The starting design is a minibinder of 74 residues directed at ribonuclease H, and the model cannot place it on that target with any confidence. All structures and outcomes here come from structure prediction rather than measurement, so real binding may differ.

Target sequence: MIHSADIYTDGSCNTQNSLGAWVAIILSGEEKTVLSGKVQDTTHNRMELYAVIAGISHAARAFRSLRIYSDSQYVTGLMERREKLTAAGFITSKGTEMRNADLVKEFYALSEHIELTFIKVKAHQKKGVDVNFNIEADKLVRKIMREGI

Starting binder sequence: QNISPDDLAEIFELLFQVIMRNPGKSKEEVREEFEREAKEAGFSDKEISEALRFFPIQFEVGQIKMRQREEAAQ

Predicted complex (target, then binder):
């Protein structure tokens, strides 16, 4: 019985027109689900985080242990910043809400209920296992961004 | 008290199914229908509230899945 899933994510944003795209590829056994979207007026980091949240939210219907393959240091760094950001109420030193606070709050809420393990993409590339799915996510993100102009 | 993993999965599935069954409805109409169905199914207020924290992204994912199903049927 398979109790976990692997989620391969990517997100990017064209800085010239602020058009972004995100992809989450969810694998469990023989099943593969691809989620993707296009977002106007966004940023690279927001798309990276959105992809992870969308993938987790969909997979949580069936799985309680998820391995997340992301090369985003922004996203992977959020787990270490949880206590600090929560204590600050997601407010910057200037007294304004931090960037992406809505998504960061959702990410932390998901992590309270689901076992999340972040797998460094570079380490898996050395072994050659699962490299194709992060490459597939990257290709699809780039395709979506090209089509949106 | 903590929500069991199975109960969380069940309420997330209910939320997804309500979204998928109500194409064309507003976010607020779908949220109200979800709340009604979840209460009728016996989920606690805590379980419902927790599921609703994810409603915005679950709604968008549902719209994506609906579009994918429509394209596959053509």
């Amino acid at each position: 019985m398979i109790h976990s899933a692997d989620i391969y994510t990517d997100g990017s944003c064209n800085t010239q027109n602020s058009l972004g795209a995100w992809v989450a590829i969810i694998l469990s056994g023989e099943e593969k689900t691809v989620l993707s979207g296009k977002v106007q007026d966004t940023t690279h980091n927001r798309m990276e985080l959105y992809a992870v949240i969308a993938g987790i939210s969909h997979a949580a219907r069936a799985f309680r242990s998820l391995r997340i393959y992301s090369d985003s240091q922004y996203v992977t760094g959020l787990m270490e910043r949880r206590e600090k950001l929560t204590a600050a109420g997601f407010i910057t030193s200037k007294g304004t809400e931090m960037r992406n606070a809505d998504l960061v709050k959702e990410f932390y809420a998901l992590s309270e209920h689901i076992e999340l393990t972040f797998i460094k993409v570079k380490a898996h590339q050395k072994k050659g296992v699962d490299v194709n799915f992060n490459i597939e996510a990257d290709k699809l993100v780039r395709k979506i961004m090209r089509e949106g102009i | 008290q903590n929500i069991s993993p199975d109960d969380l999965a069940e309420i997330f599935e209910l939320l997804f199914q309500v979204i998928m069954r109500n194409p064309g409805k507003s976010k607020e109409e779908v949220r109200e229908e979800f709340e009604r169905e979840a209460k009728e199914a016996g989920f606690s207020d805590k379980e419902i509230s927790e599921a609703l924290r994810f409603f915005p992204i679950q709604f968008e994912v549902g719209q994506i899945k609906m579009r994918q199903r429509e394209e596959a049927a053509q």

Each candidate makes one or more changes to the running best, which at first is the starting design, and is compared with it. Every change is in the binder.

Is the A9L/F16Y/Q58H candidate predicted to retain less affinity for the target than the running best?

Result: Yes, it is predicted to retain less. In the binder's first helix, A9L enlarges a small nonpolar side chain and F16Y adds a hydroxyl to a ring. In its third helix, Q58H trades an amide for an imidazole. Neither design has a reliable pose, so contacts cannot explain the decline, and the starting design stays.

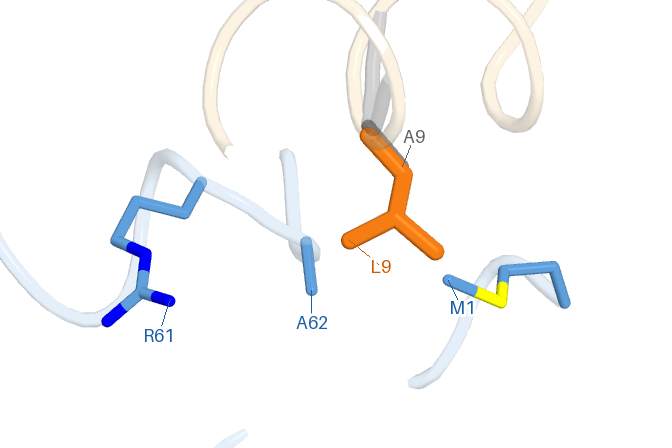
A9L near target M1, R61 and A62, with the old binder laid onto the new pose; in the close-ups, old side chains are gray, new ones orange and target residues blue. Here and below, any dashes link polar atoms that lie close in one sampled model; the text follows the consensus of the predictions, so the two can differ.

Is F54Y worth making in the binder?

Result: Probably not; binding is predicted to fall. The change puts a hydroxyl on an aromatic ring in the third helix. With the binder's placement uncertain before and after, there is no telling whether that group finds a partner. It is set aside.

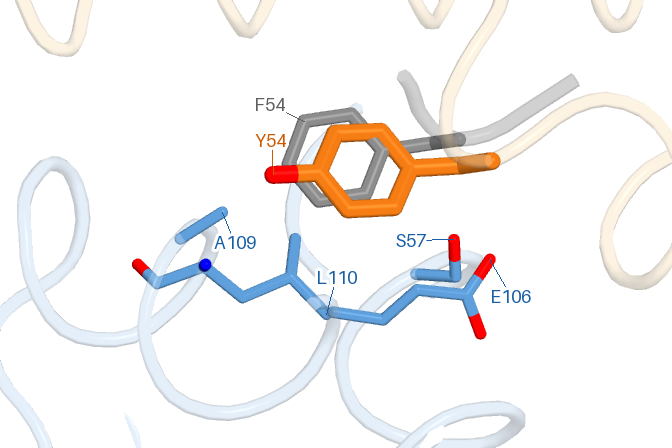
F54Y with target S57, E106, A109 and L110.

Does A9R/V61K compromise recognition of the target?

Result: Yes, predicted recognition is compromised. Compact nonpolar residues in the first and third helices give way to long, positively charged ones. The model still finds no convincing arrangement, and the effects of the two changes cannot be separated. Neither is kept.

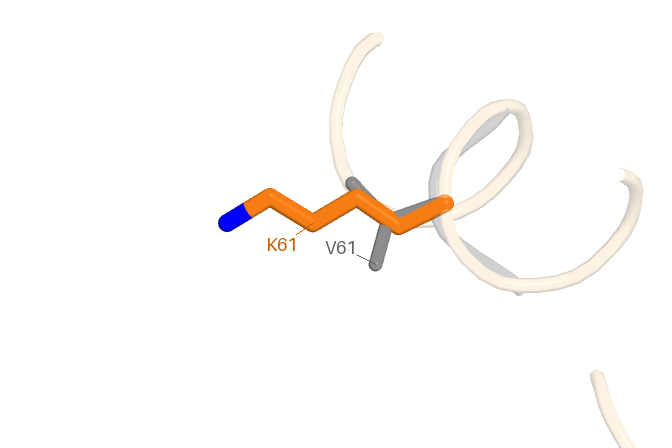
V61K, with the old binder laid onto the new pose and no target residue close enough to draw.

Does the P5N/A9V/E60Y candidate outperform the running best at binding?

Result: No, it is predicted to underperform. The first helix loses a rigid proline and gains a branched valine, while the third swaps an acid for an aromatic ring. The pose remains unresolved, and the candidate is dropped. All three substitutions tried for binder A9 have come in weaker candidates, but always alongside other changes.

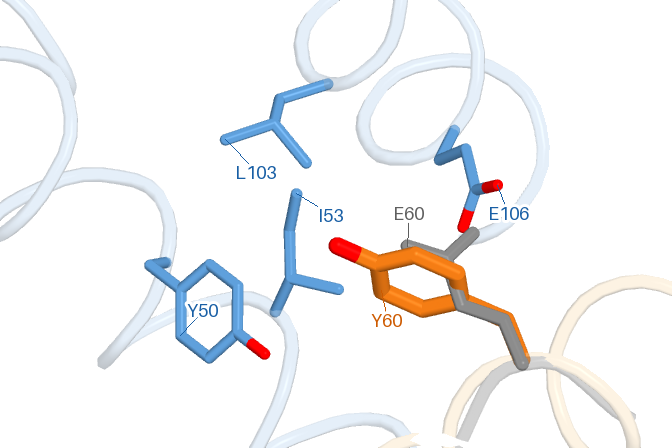
E60Y near target Y50, I53, L103 and E106, with the old binder laid onto the new pose.

Is binding to the target worse or better with E50Q?

Result: Neither; predicted binding is about the same. Glutamine removes a negative charge from the third helix while keeping a polar side chain of similar size. That is not enough to settle the binder on the target, and the running best stands.

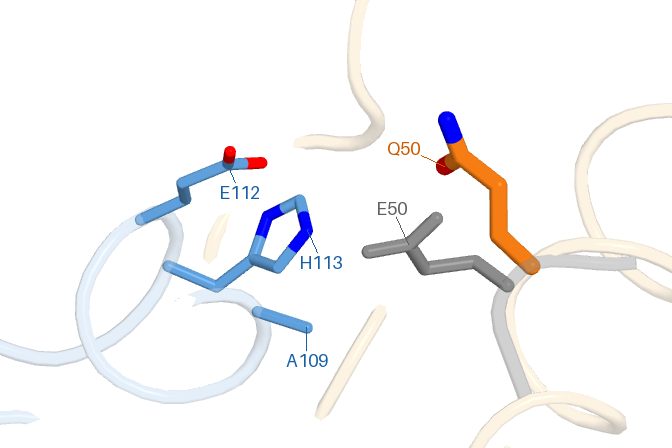
E50Q with target A109, E112 and H113.

Is the Q58M candidate expected to retain less affinity than the running best?

Result: No, it is expected to retain about as much. Methionine replaces an amide in the third helix with a flexible, largely nonpolar chain. A tie between two designs that lack a trustworthy pose says little about the position's needs. The change is not adopted.

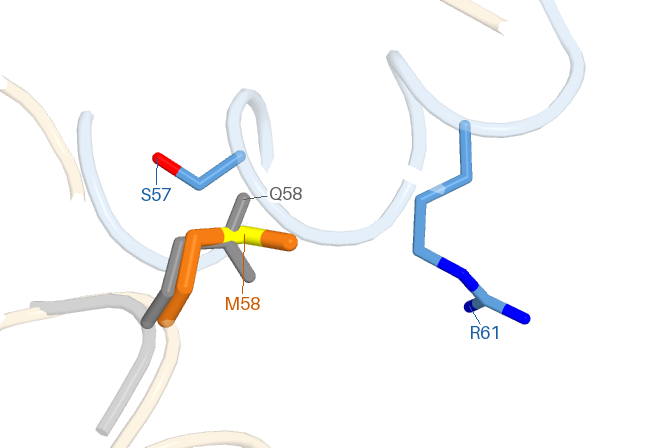
Q58M with target S57 and R61.

Would F16D be worth adding to the binder?

Result: Probably not; a drop in binding is predicted. A large hydrophobic ring in the first helix becomes a short acid. Losing nonpolar surface could be the cost, though there are no dependable contacts to confirm it. Binder F16 stays.

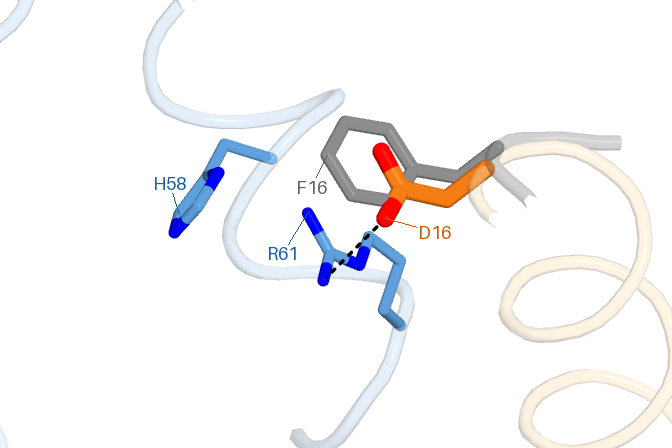
F16D with target H58 and R61.

Does P5Q/L8A impair recognition of the target?

Result: Yes, the model expects poorer recognition. Early in the first helix, proline becomes a flexible polar residue and leucine is trimmed to alanine. The complex is again too uncertain to show why this hurts, and the starting design remains the running best.

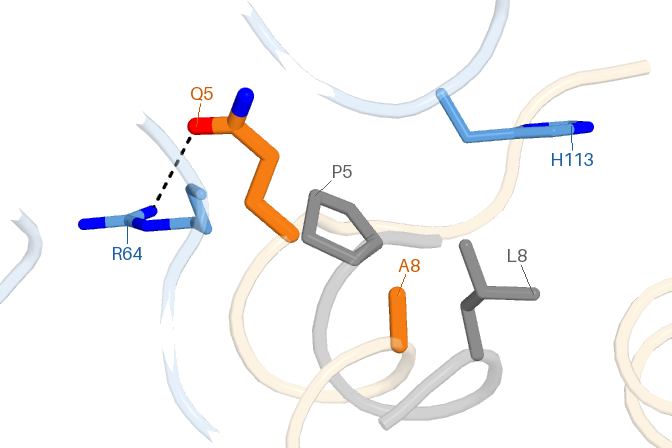
P5Q and L8A with target R64 and H113.

Does the E50F candidate outperform the running best at binding?

Result: Yes, it is predicted to outperform it by a wide margin. The binder now takes a well-defined pose, with its new F50, in the third helix, resting against target A109 and H113. Alanine's small side chain leaves room on a helix surface, and histidine offers a flat face for a ring to lie against. Since glutamine here made little difference, the gain probably comes from adding a large nonpolar surface rather than simply removing a charge. E50F is carried forward.

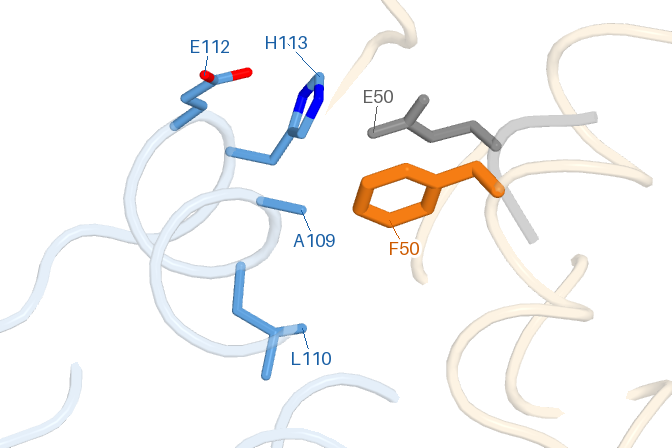
E50F with target A109, L110, E112 and H113.

With binder F50 in place, is binding worse or better with F54Y?

Result: Better, the model predicts. Binder F54, about a helical turn from F50, already lies against target I53, E106 and L110. Tyrosine preserves that packing, reaches target S57 and hydrogen bonds to the backbone at target E106 and L110. The site seems to suit a ring with a polar tip. The same change was unfavorable in the starting design, which suggests that the hydroxyl helps only once the binder is seated. F54Y joins the running best.

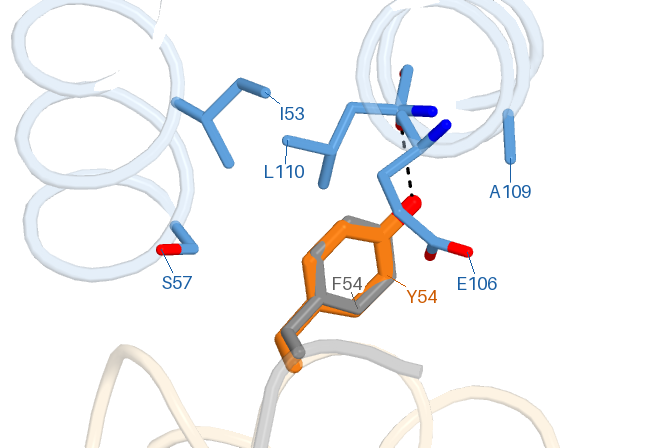
F54Y with target I53, S57, E106, A109 and L110.

Is the F16H/Q58M candidate predicted to retain less affinity than the running best?

Result: No, its predicted affinity is about the same. Binder F16 touches target H58 and R61, while histidine keeps only R61. Binder Q58 both touches and hydrogen bonds to target S57 and H58, while methionine merely leans on S57. Elsewhere, binder F12 picks up contact with target S57 as binder Y54 loses it. The hydrogen bonds of Q58 appear dispensable in this combination, though the changes could be offsetting each other. Neither is adopted.

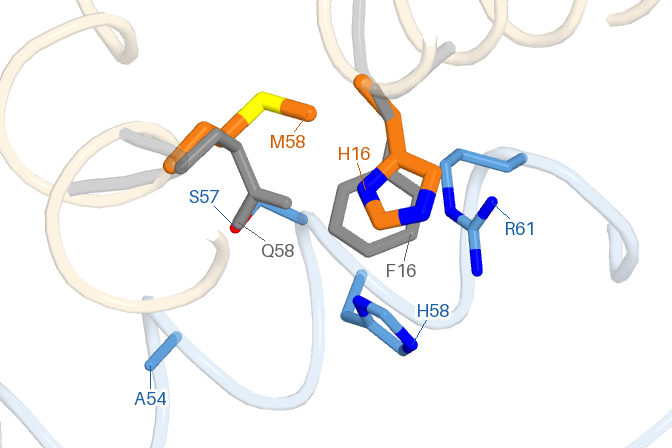
Q58M and F16H with target A54, S57, H58 and R61.

Is I3L/L8F/Q68F worth making in the binder?

Result: Probably not; binding is predicted to fall sharply. In the binder's opening loop, leucine at position 3 meets target H113 just as isoleucine does. Binder L8 touches target I114, and the bulkier phenylalanine also reaches target A60 and H113. In the third helix, binder Q68 hydrogen bonds to the backbone of target V34, a strand residue, whereas phenylalanine makes no lasting contact. Crowding at position 8 or the lost bond at 68 could be responsible, but neither is tested alone. The candidate is discarded.

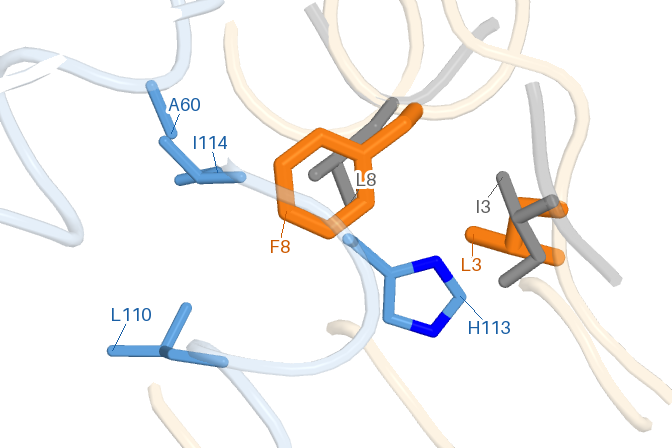
L8F and I3L with target A60, L110, H113 and I114.

Does I3L/K65V compromise recognition of the target?

Result: No, recognition is predicted to improve. Binder L3 still lies against target H113, and now its backbone hydrogen bonds to that residue too. In the third helix, binder K65 only grazes target T33 and L35, and valine has similarly faint contact with target L35 and H58. The new bond may help secure the loop, but it was absent from the previous candidate containing I3L, and the credit cannot be divided. Both changes go forward.

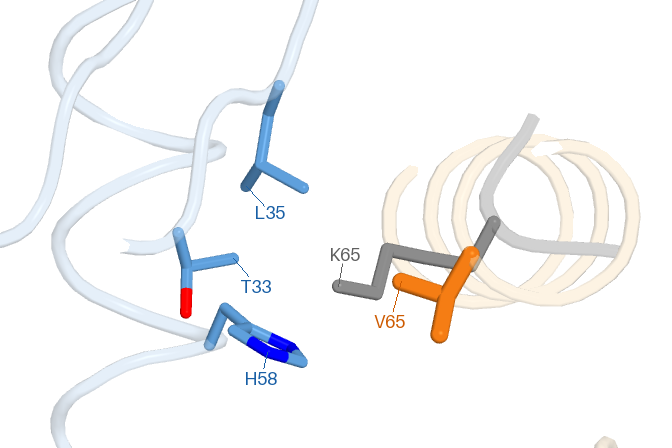
K65V with target T33, L35 and H58.

Does the F12M/Q58E/V61I candidate outperform the running best at binding?

Result: No, it is predicted to do far worse, and the binder loses its defined pose. In the running best, binder F12 reaches from the first helix to target S57, A60, R61 and L110. Binder Q58 hydrogen bonds to target S57, and binder V61 fits against target L35 and H58. The candidate removes a ring, introduces a charge and adds bulk in the middle of the interface. Any of these could disturb the fit, and none is kept.

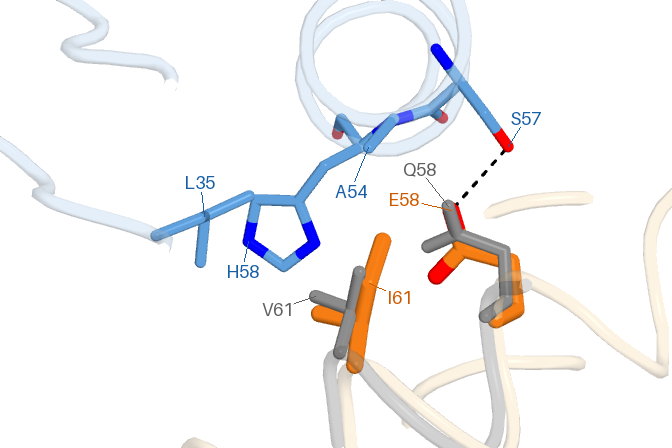
V61I and Q58E with target L35, A54, S57 and H58.

Is binding to the target worse or better with K46Y/E60Q/I64V?

Result: Predicted binding is better. All three changes lie in the third helix. Binder E60 only brushes target Y50, but glutamine hydrogen bonds to target W22, Y50 and the backbone of K38, and also lies against W22. An amide can both donate and accept hydrogen bonds, which may suit this spot better than an acid does. Binder I64 touches target W22, while the shorter valine just skims target S36, perhaps making room. Binder position 46 has no persistent contact either way, and binder F12 loses touch with target R61. E60Q is the likeliest contributor, though it is not isolated, and all three are carried forward.

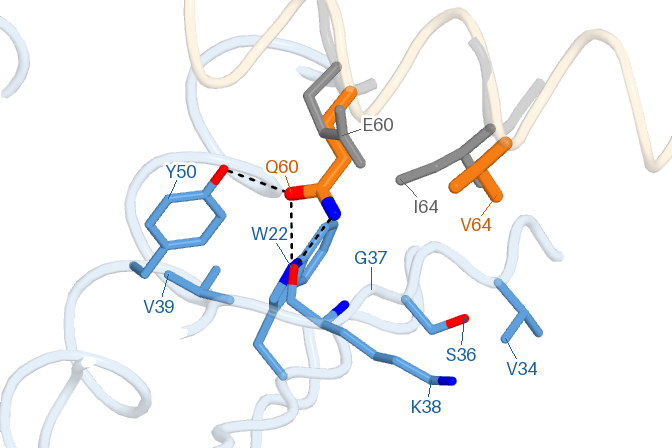
E60Q and I64V with target W22, V34, S36, G37, K38, V39 and Y50.

Is the Q58L candidate expected to retain less affinity than the running best?

Result: Yes, it is expected to retain far less. Binder Q58 sits against target S57, hydrogen bonding to it and to the backbone of target A54. With leucine, the model can no longer place the binder reliably. Lost hydrogen bonds may not be the whole reason, since methionine was tolerated in earlier designs. Leucine branches closer to the backbone and may fit poorly where a slender, flexible chain can adapt. Glutamine stays.

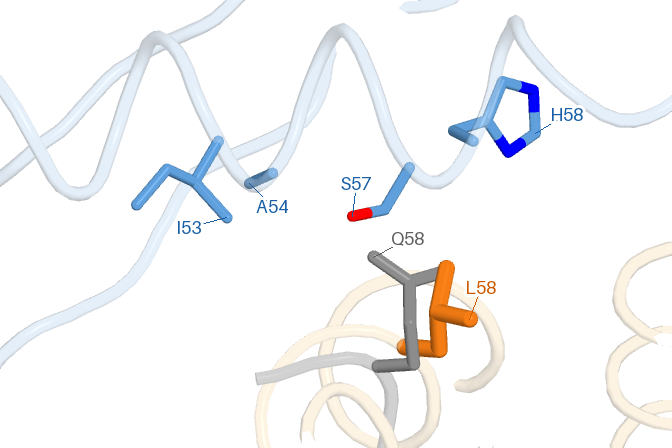
Q58L with target I53, A54, S57 and H58.

Would D6Q be worth adding to the binder?

Result: Not for binding; little change is expected. Binder D6, in the first helix, forms a salt bridge with R64 in a target loop, and glutamine makes no stable contact in its place. The bridge apparently adds little, as is common for charge pairs exposed to water. The running best is unchanged.

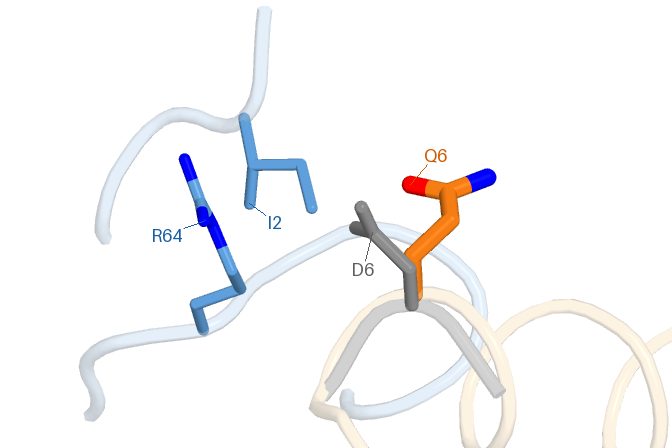
D6Q with target I2 and R64.

The best design overall carries I3L/K46Y/E50F/F54Y/E60Q/I64V/K65V. It has a confidently modelled interface and is predicted to bind far better than the starting design.

Final binder sequence: QNLSPDDLAEIFELLFQVIMRNPGKSKEEVREEFEREAKEAGFSDYEISFALRYFPIQFQVGQVVMRQREEAAQ

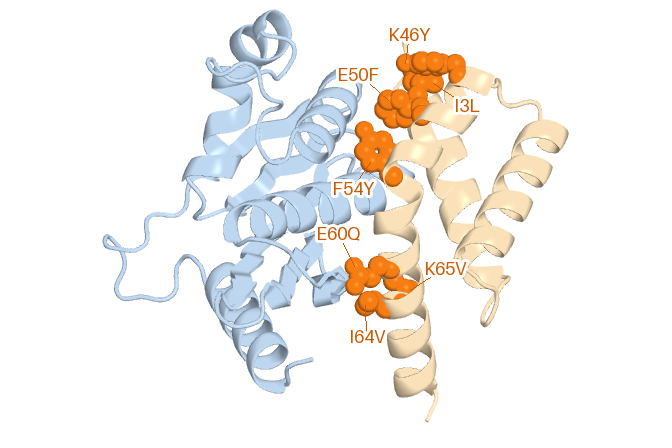
The whole final complex, with the target in pale blue, the binder in pale orange and side chains that differ from the start as orange spheres.

For this target, the predictions favor aromatic side chains on its helical surface. The clearest evidence is for phenylalanine at binder position 50, against target A109 and H113, where an acid or amide leaves the binder unsettled. With that in place, tyrosine is preferred at binder 54, packing against target I53, E106 and L110 and bonding to the backbone of E106. Binder F12, F16, I57 and V61 extend the nonpolar contact along the target helix that runs from Y50 to R61, while binder L3 and L8 meet target H113 and I114. These supporting roles rest mainly on modelled contacts and grouped changes.

The predictions also favor glutamine where hydrogen-bonding partners are in reach: at binder 58 for target A54 and S57 and, less certainly, at 60 for target W22, K38 and Y50 and at 68 for target V34. Salt bridges have less support, since the one from binder D6 appears expendable and the one from binder E13 to target R61 is untested. They argue against leucine at binder 58, against aspartate at 16 (tested only in the starting design), and against the combinations I3L/L8F/Q68F and F12M/Q58E/V61I.